Shaping a minibinder for ribosomal protein bL21

The starting design is an 86-residue minibinder that rests its first two helices against the strands and nearby loops of its target, large ribosomal subunit protein bL21.

Target sequence: MYAVLQSGGKQHRVSEGQTVRLEKLDIATGETVEFDQVMMIANGDDIQIGGPFVTGGKITAEVVAHGRGDKVMIVKFRRRKYFRKHQGHRQWFTDVKITGIGA

Starting binder: GKKKELLRKFDFITNIMVEAIMPNEDDFNALVNYLKKNFPEISDYLDELKKAVKKLIKKGGGKADFKKVIKKYLRKAKKALKKAAQ

Modelled complex:
Amino acid sequence: MYAVLQSGGKQHRVSEGQTVRLEKLDIATGETVEFDQVMMIANGDDIQIGGPFVTGGKITAEVVAHGRGDKVMIVKFRRRKYFRKHQGHRQWFTDVKITGIGA
Amino acid sequence: GKKKELLRKFDFITNIMVEAIMPNEDDFNALVNYLKKNFPEISDYLDELKKAVKKLIKKGGGKADFKKVIKKYLRKAKKALKKAAQ
């Protein structure tokens, strides 16, 4: 059984017990969060597809950790005209453990 | 009813496949099998899609590759279903 949720403008495939890294949520570690932007729920052959969200769809999770992503360096070789120095930036993330999927 | 509503959602389903599900082949195949159940008349298109996706996964294909292939086959399947409904 899995679902697709939308958080931080991104779509995430999730299943119960999975830890998922999301864009930062302002929710303390150890607290629960509910996601109602559930785009799809797949339970074997029983698939519910949202329009855009499944009516009554809910995903529950526990906040496990917050952190800052590793610096991402983008090296751009623009044939002797431009050199990009600061393509690296760090994004804050929130890891959540999925505790329930339902509609 | 249900088939017509699902047909209208083909672009939404394409997006889910590309953005959230790929490269998870099992989850992709489950969703394709769901479509085959509801639309047996396009089973050949969907079987070809599964083969093409499997090859891309083995090659280590990226999101753009999956988007191109999935969009191609689902557009053909959608067009065939619309023609059959006339």

Helix 1 runs from the target's Ile49 and Gly50, across Met39 and Met40, to Val4, Gln11 and Tyr2. Helix 2 meets the target's Tyr2, Arg13, Met40 and Ile47. All structures and binding outcomes here are computed, with no experiment behind them. Each variant is built on the incumbent, the best design so far. Replacements are always in the binder.

1. Lys9Leu and Ile21Val alter helix 1, where Lys9 hydrogen-bonds to the target backbone at Ile49 and Gly50, and Ile21 touches the target's Tyr2. The binder bearing them is predicted to stick far worse than the incumbent. Val21 keeps its contact, but Leu9 only leans on Ile49. A hydrocarbon side chain cannot donate hydrogen bonds, which may explain part of the loss.

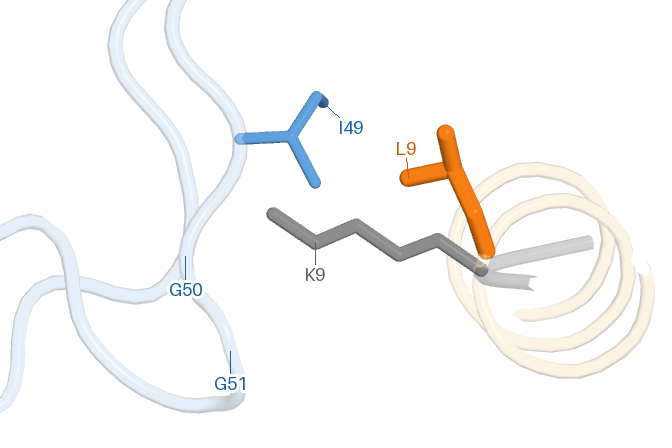
Lys9Leu beside target Ile49, Gly50 and Gly51, with the old side chain gray, the new one orange and target residues blue. Here and below, any dashes link polar atoms that lie close in one sampled model; only those that persist from model to model count as bonds in the text.

2. Lys9Arg, Phe12Tyr, Ile16Val and Ala20Phe come together. Lys9 bonds to the target backbone; Phe12 covers the target's Met39, Ile49, Gly50 and Pro52; Ile16 touches both methionines; and Ala20 meets Val4 and Gln11. After these replacements, the binder is expected to bind much more loosely. Arg9 keeps the bonds, but positions 12 and 16 leave Met39, and binder Ile21 and Asp27 lose the target's Tyr2. Perhaps the bulky Phe20 displaces its neighbors.

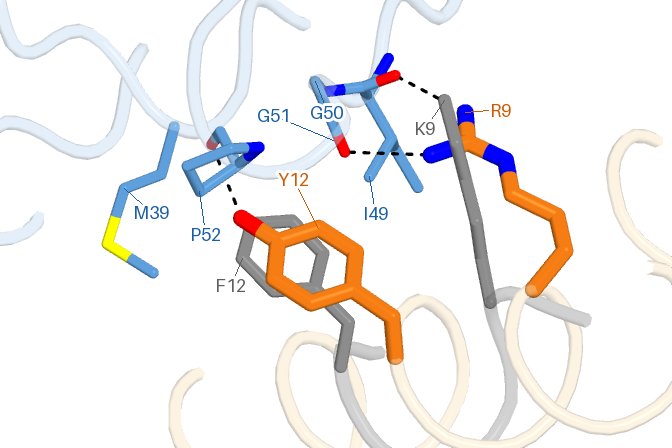
Phe12Tyr and Lys9Arg near target Met39 and the Ile49 to Pro52 stretch.

3. Phe12His changes the ring over the target's Met39 and Gly50 loop, while Asp27Ala removes a side chain that touches the target's Tyr2 and forms a salt bridge with Arg13. With both in place, the binder is predicted to roughly match the incumbent, which stays. The new histidine hydrogen-bonds to the target backbone at Gly50 and Pro52, and Ala27 still meets Tyr2. Either the salt bridge is dispensable here or the new bonds offset its loss.

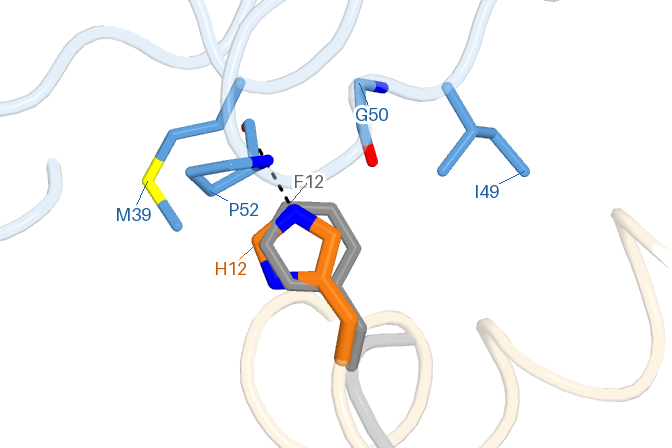
Phe12His with target Met39, Ile49, Gly50 and Pro52.

4. Asp27Asn neutralizes the partner of the target's Arg13, and Tyr34Glu replaces a ring lying on the target's Ile47. Judged against the incumbent, this variant's predicted hold is far looser. The model cannot place the binder reliably, so contacts offer no explanation. Glutamate would plausibly be unwelcome between greasy Ile47 and the target's acidic Asp45.

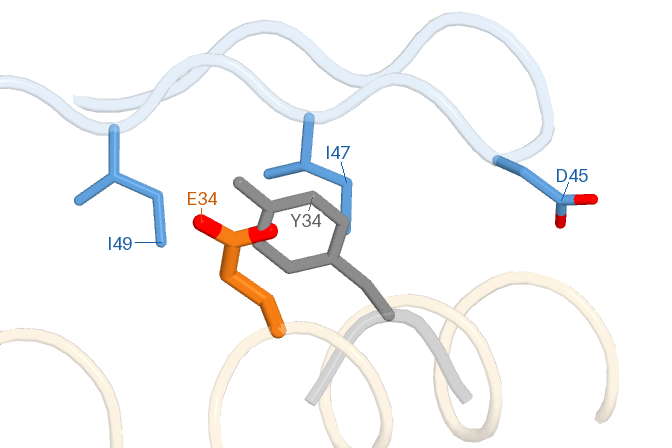
Tyr34Glu with target Asp45, Ile47 and Ile49.

5. Phe12Tyr and Ile16Gln change residues covering the target's Met39, Glu19Tyr replaces one grazing Gln11, and Tyr34Trp enlarges the ring on Ile47. For this combination, predicted binding is much lower. The binder shifts: Trp34 reaches the target's Ile47 and Ile49, but Gln16 only brushes the surface, Tyr19 finds no lasting partner, and binder Ala20 and Ile21 lose their contacts. Polar glutamine may suit the methionine patch poorly.

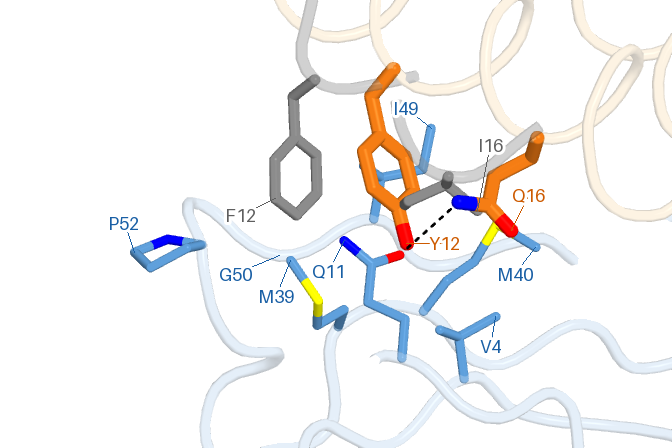
Phe12Tyr and Ile16Gln with target Val4, Gln11, Met39, Met40 and Ile49.

6. Leu31Ile and Tyr34Arg replace two residues touching the target's Ile47; Leu31 also meets Met40. The binder bearing them is expected to stick far worse than the incumbent. Ile31 keeps only Met40, and Arg34 hardly reaches Ile47. Uncovering that hydrophobic side chain is a likely cost.

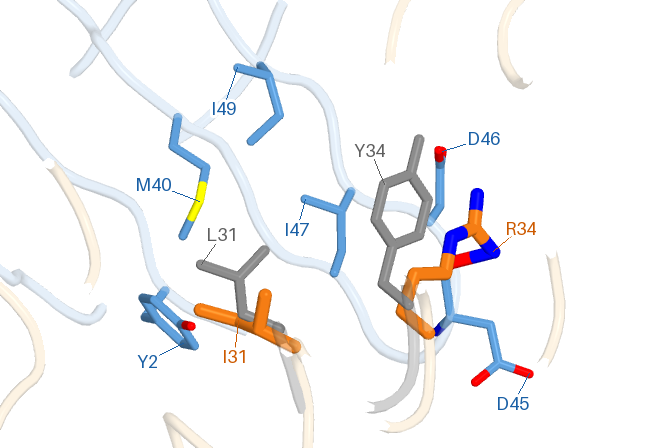
Leu31Ile and Tyr34Arg near target Met40, Asp45 and Ile47.

7. Ile13Leu reshapes a contact with the target's Ile49, and Lys37Arg replaces a lysine that skims Asp45. After both, the binder is predicted to bind more tightly, and the pair is carried forward. Leu13 still touches Ile49, while Arg37 lies against Asp45, forming a salt bridge and a backbone hydrogen bond. Arginine's broad charged tip suits this acidic loop, though Leu13 may share the credit.

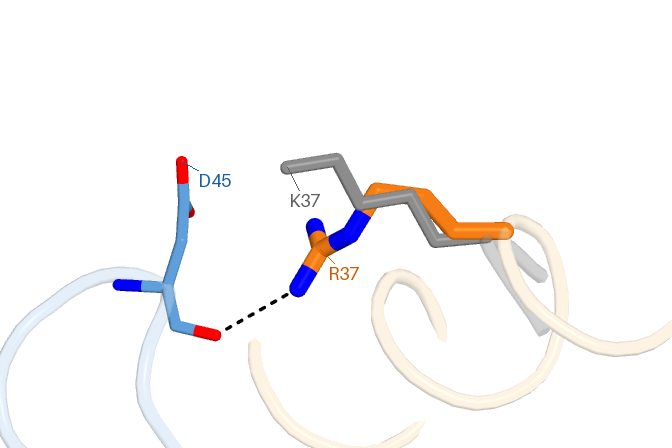
Lys37Arg beside target Asp45.

8. Phe12Thr and Ile16Val shrink residues over the target's Met39, Ala20Leu enlarges one on Val4 and Gln11, and Pro23Gln replaces one with no stable contact. With these in place, the binder is predicted to outbind the incumbent, and all four are kept. Thr12 hydrogen-bonds to the target's Gly50 backbone, Val16 meets Val4 and Met40, Leu20 spans Tyr2, Arg13 and Met40, and Gln23 touches Arg13. Binder Glu19 also settles against the target, though Arg37 slackens and Ile21 loses contact. Smaller side chains may let the helix seat better.

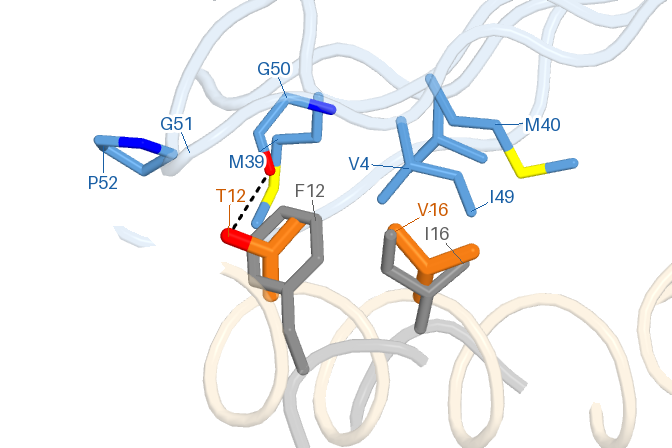
Phe12Thr and Ile16Val with target Val4, Met39, Met40 and Gly50.

9. Leu20Glu and Gln23Asp put acids in place of two residues touching the target's Arg13; Leu20 also covers Tyr2 and Met40. Against the incumbent, the modelled hold is far looser. Glu20 bonds to Arg13's backbone but abandons Tyr2 and Met40, and Asp23 makes no lasting contact. Neither forms a salt bridge, so hydrophobic packing seems to be surrendered for little return.

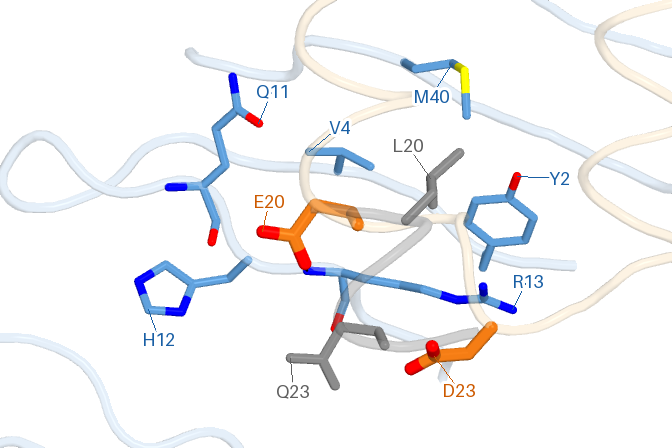
Leu20Glu and Gln23Asp near target Tyr2, Val4, Arg13 and Met40.

10. Thr12Glu replaces the residue bonded to the target's Gly50, and Asn15Trp enlarges one touching Gln11. For this pair, computed binding is much lower. Trp15 adds contact with the target's Met39, and Glu12 touches Met39, Gly51 and Pro52, but the Gly50 bond disappears. Charged glutamate cannot donate to a backbone carbonyl as threonine can, which may matter more than the added packing.

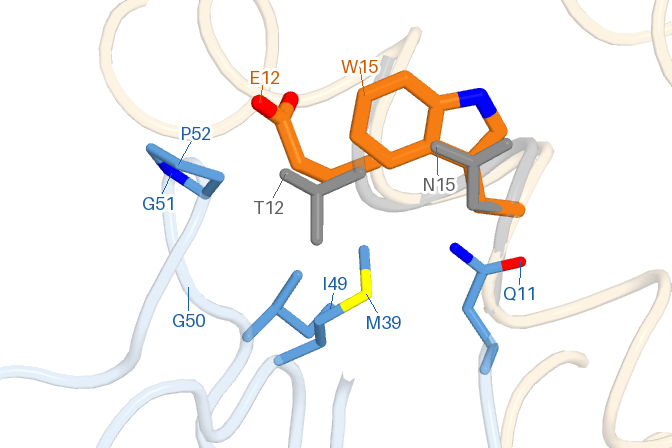
Thr12Glu and Asn15Trp near target Gln11, Met39, Gly50 and Pro52.

11. Lys9Met and Tyr34Leu replace residues that, in the incumbent, hydrogen-bond to the target backbone at Ile49 and Ile47 respectively. The binder bearing them is predicted to stick far worse. Both new side chains touch the target, but neither can make those bonds. The binder shifts, and its Thr12 and Leu13 lose Gly50 and Ile49, suggesting that the polar tips help position it.

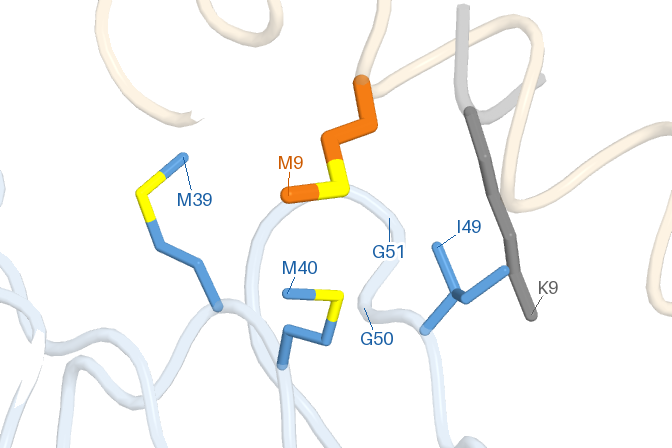
Lys9Met with target Met39, Met40, Ile49 and Gly50.

12. Lys9Arg, Glu19Asp, Asp27His and Arg37Val change four charged residues. Lys9 bonds to the target's Ile49, Glu19 lies along Gln11 to Arg13 and bonds to the latter's backbone, Asp27 pairs with Arg13, and Arg37 grazes Asp45. After these replacements, the binder is expected to bind much more loosely. No dependable docking emerges, leaving the cause unresolved.

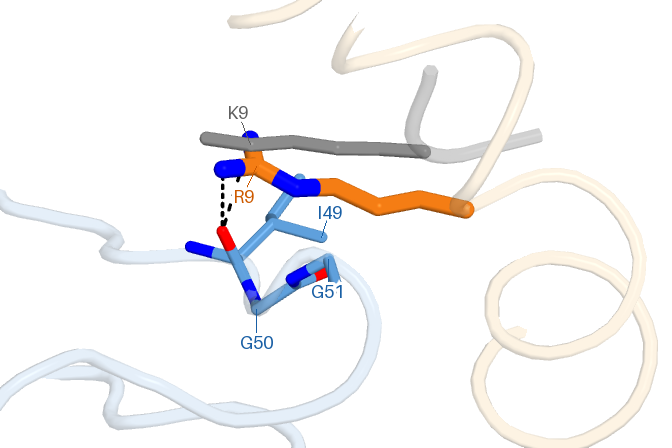
Lys9Arg with target Ile49, Gly50 and Gly51.

13. Lys9Arg returns at the target's Ile49 and Gly50, now with Leu20Tyr in the spot touching Tyr2, Arg13 and Met40. With both in place, the binder is predicted to badly underperform the incumbent. Its position is again uncertain, so contacts cannot say why. Every variant so far with Arg9 or an aromatic at 20 has fared poorly, but neither has been isolated.

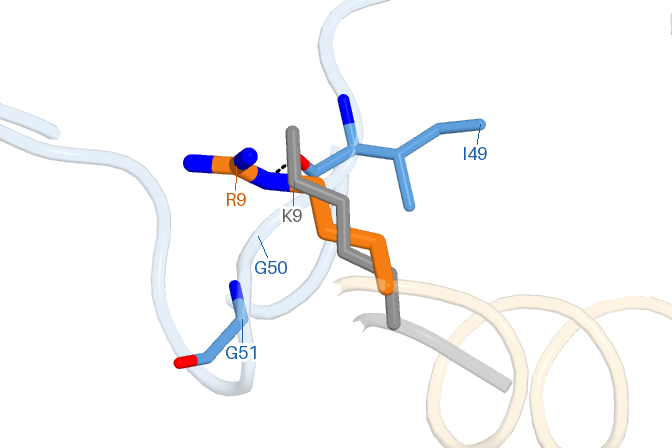
Lys9Arg near the target's Ile49 to Gly51 stretch.

14. Val16Leu lengthens the residue on the target's Val4 and Met40, while Asp27Lys reverses the charge facing Arg13. Relative to the incumbent, the expected hold is far looser. Leu16 gains the target's Met39, but the salt bridge goes and binder Thr12, Asn15 and Glu19 shed contacts. Repulsion from Arg13 and crowding at position 16 are both plausible, despite new contacts elsewhere.

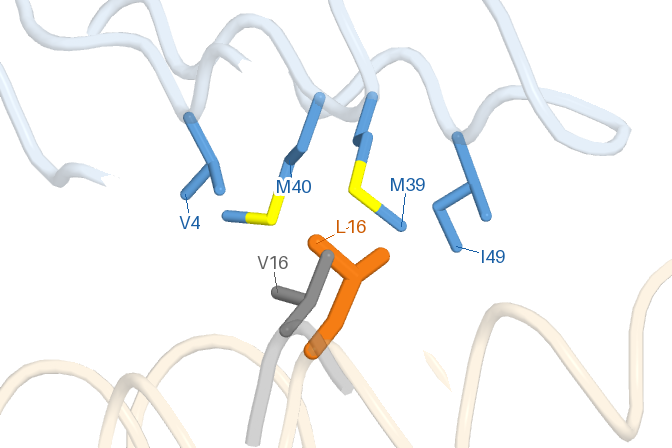
Val16Leu with target Val4, Met39, Met40 and Ile49.

15. Asp27Thr removes the acid paired with the target's Arg13, and Arg37Glu reverses the charge near Asp45. For these two, predicted binding is much lower. Thr27 retains only the target's Tyr2, and Glu37 has no stable partner. Since an earlier variant tolerated Ala27, placing an acid near Asp45 may be the larger problem.

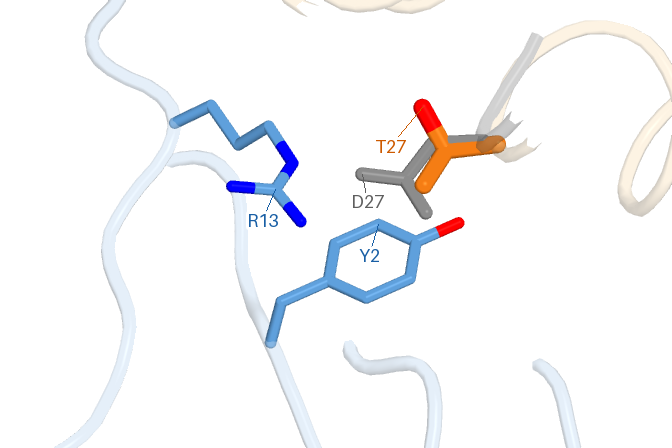
Asp27Thr with target Tyr2 and Arg13.

16. Val16Met lengthens the side chain on the target's Val4 and Met40, and Tyr34Phe removes the hydroxyl from the residue bonded to Ile47's backbone. The binder bearing them is predicted to stick far worse than the incumbent. Met16 trades Val4 for Met39, and Phe34 touches Ile47 without the bond. Binder Thr12 and Glu19 lose their bonds to the target backbone too, perhaps because methionine nudges helix 1 away.

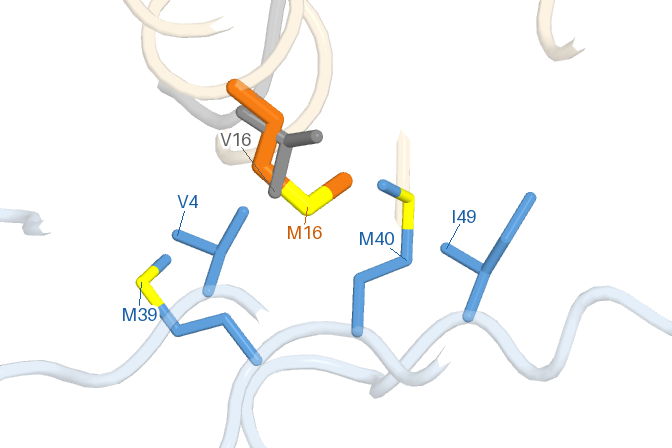
Val16Met with target Val4, Met39, Met40 and Ile49.

17. Glu19Thr shortens the residue lying along the target's Gln11, His12 and Arg13, and Tyr34Trp enlarges the ring bonded to Ile47. After both, the binder is predicted to bind more tightly, and this variant becomes the incumbent. Thr19 gives up Arg13 but nestles against the target's Val4, Gln11 and His12. Trp34 covers Ile47 and Asp45 and hydrogen-bonds to Asp45's backbone, so it seems to preserve tyrosine's mix of ring and donor. It also appeared in the poorly faring fifth variant, so its neighbors probably matter.

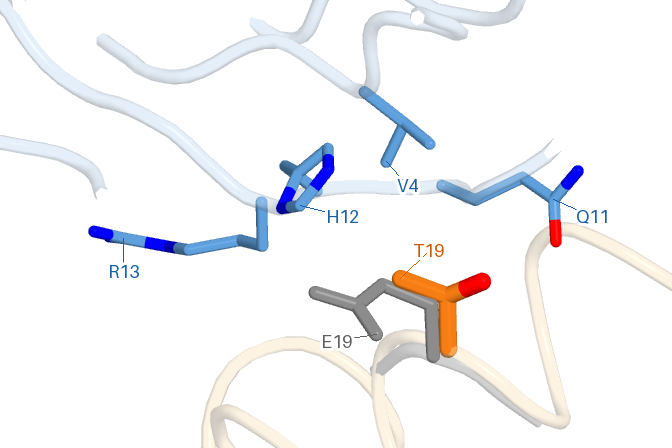
Glu19Thr with target Val4, Gln11, His12 and Arg13.

This last variant is the best overall, with a confidently modelled interface and far better predicted binding than the start. It carries Phe12Thr, Ile13Leu, Ile16Val, Glu19Thr, Ala20Leu, Pro23Gln, Tyr34Trp and Lys37Arg.

Final binder: GKKKELLRKFDTLTNVMVTLIMQNEDDFNALVNWLKRNFPEISDYLDELKKAVKKLIKKGGGKADFKKVIKKYLRKAKKALKKAAQ

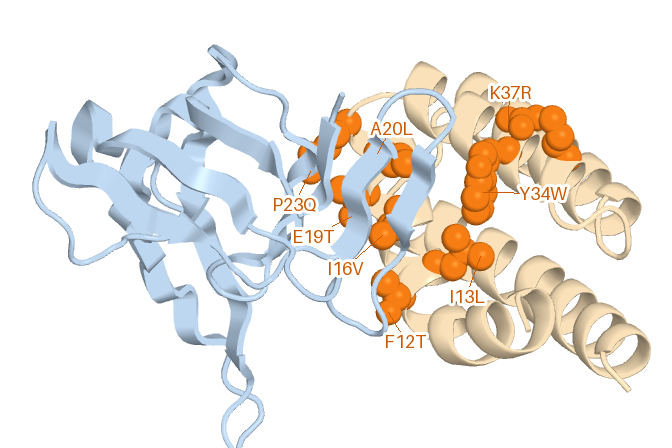
The whole final complex, with the target pale blue, the binder pale orange and side chains that differ from the start as orange spheres.

So what does bL21 want? Because replacements came in groups, each preference is an inference. The predictions favor hydrogen bonds to the target backbone around a hydrophobic center. On helix 1, that means lysine at binder position 9 and a small donor at 12 for the target's Ile49 and Gly50, compact valine at 16 over Met39 and Met40, threonine at 19 by Val4 and Gln11, leucine at 20 on Tyr2, and neutral glutamine at 23 by Arg13. On helix 2, they favor leucine at 31 over the target's Met40 and Ile47, an aromatic donor at 34, and arginine at 37 facing Asp45. Aspartate at 27 complements the target's Arg13, although alanine was tolerated once.

The predictions disfavor replacing the binder's Lys9, even with arginine, putting longer or polar side chains at 16, placing aromatics at 20, and introducing acids at 12, 20, 23, 34 or 37. They also caution against trading hydrogen bonds to the target backbone for greasy contact alone.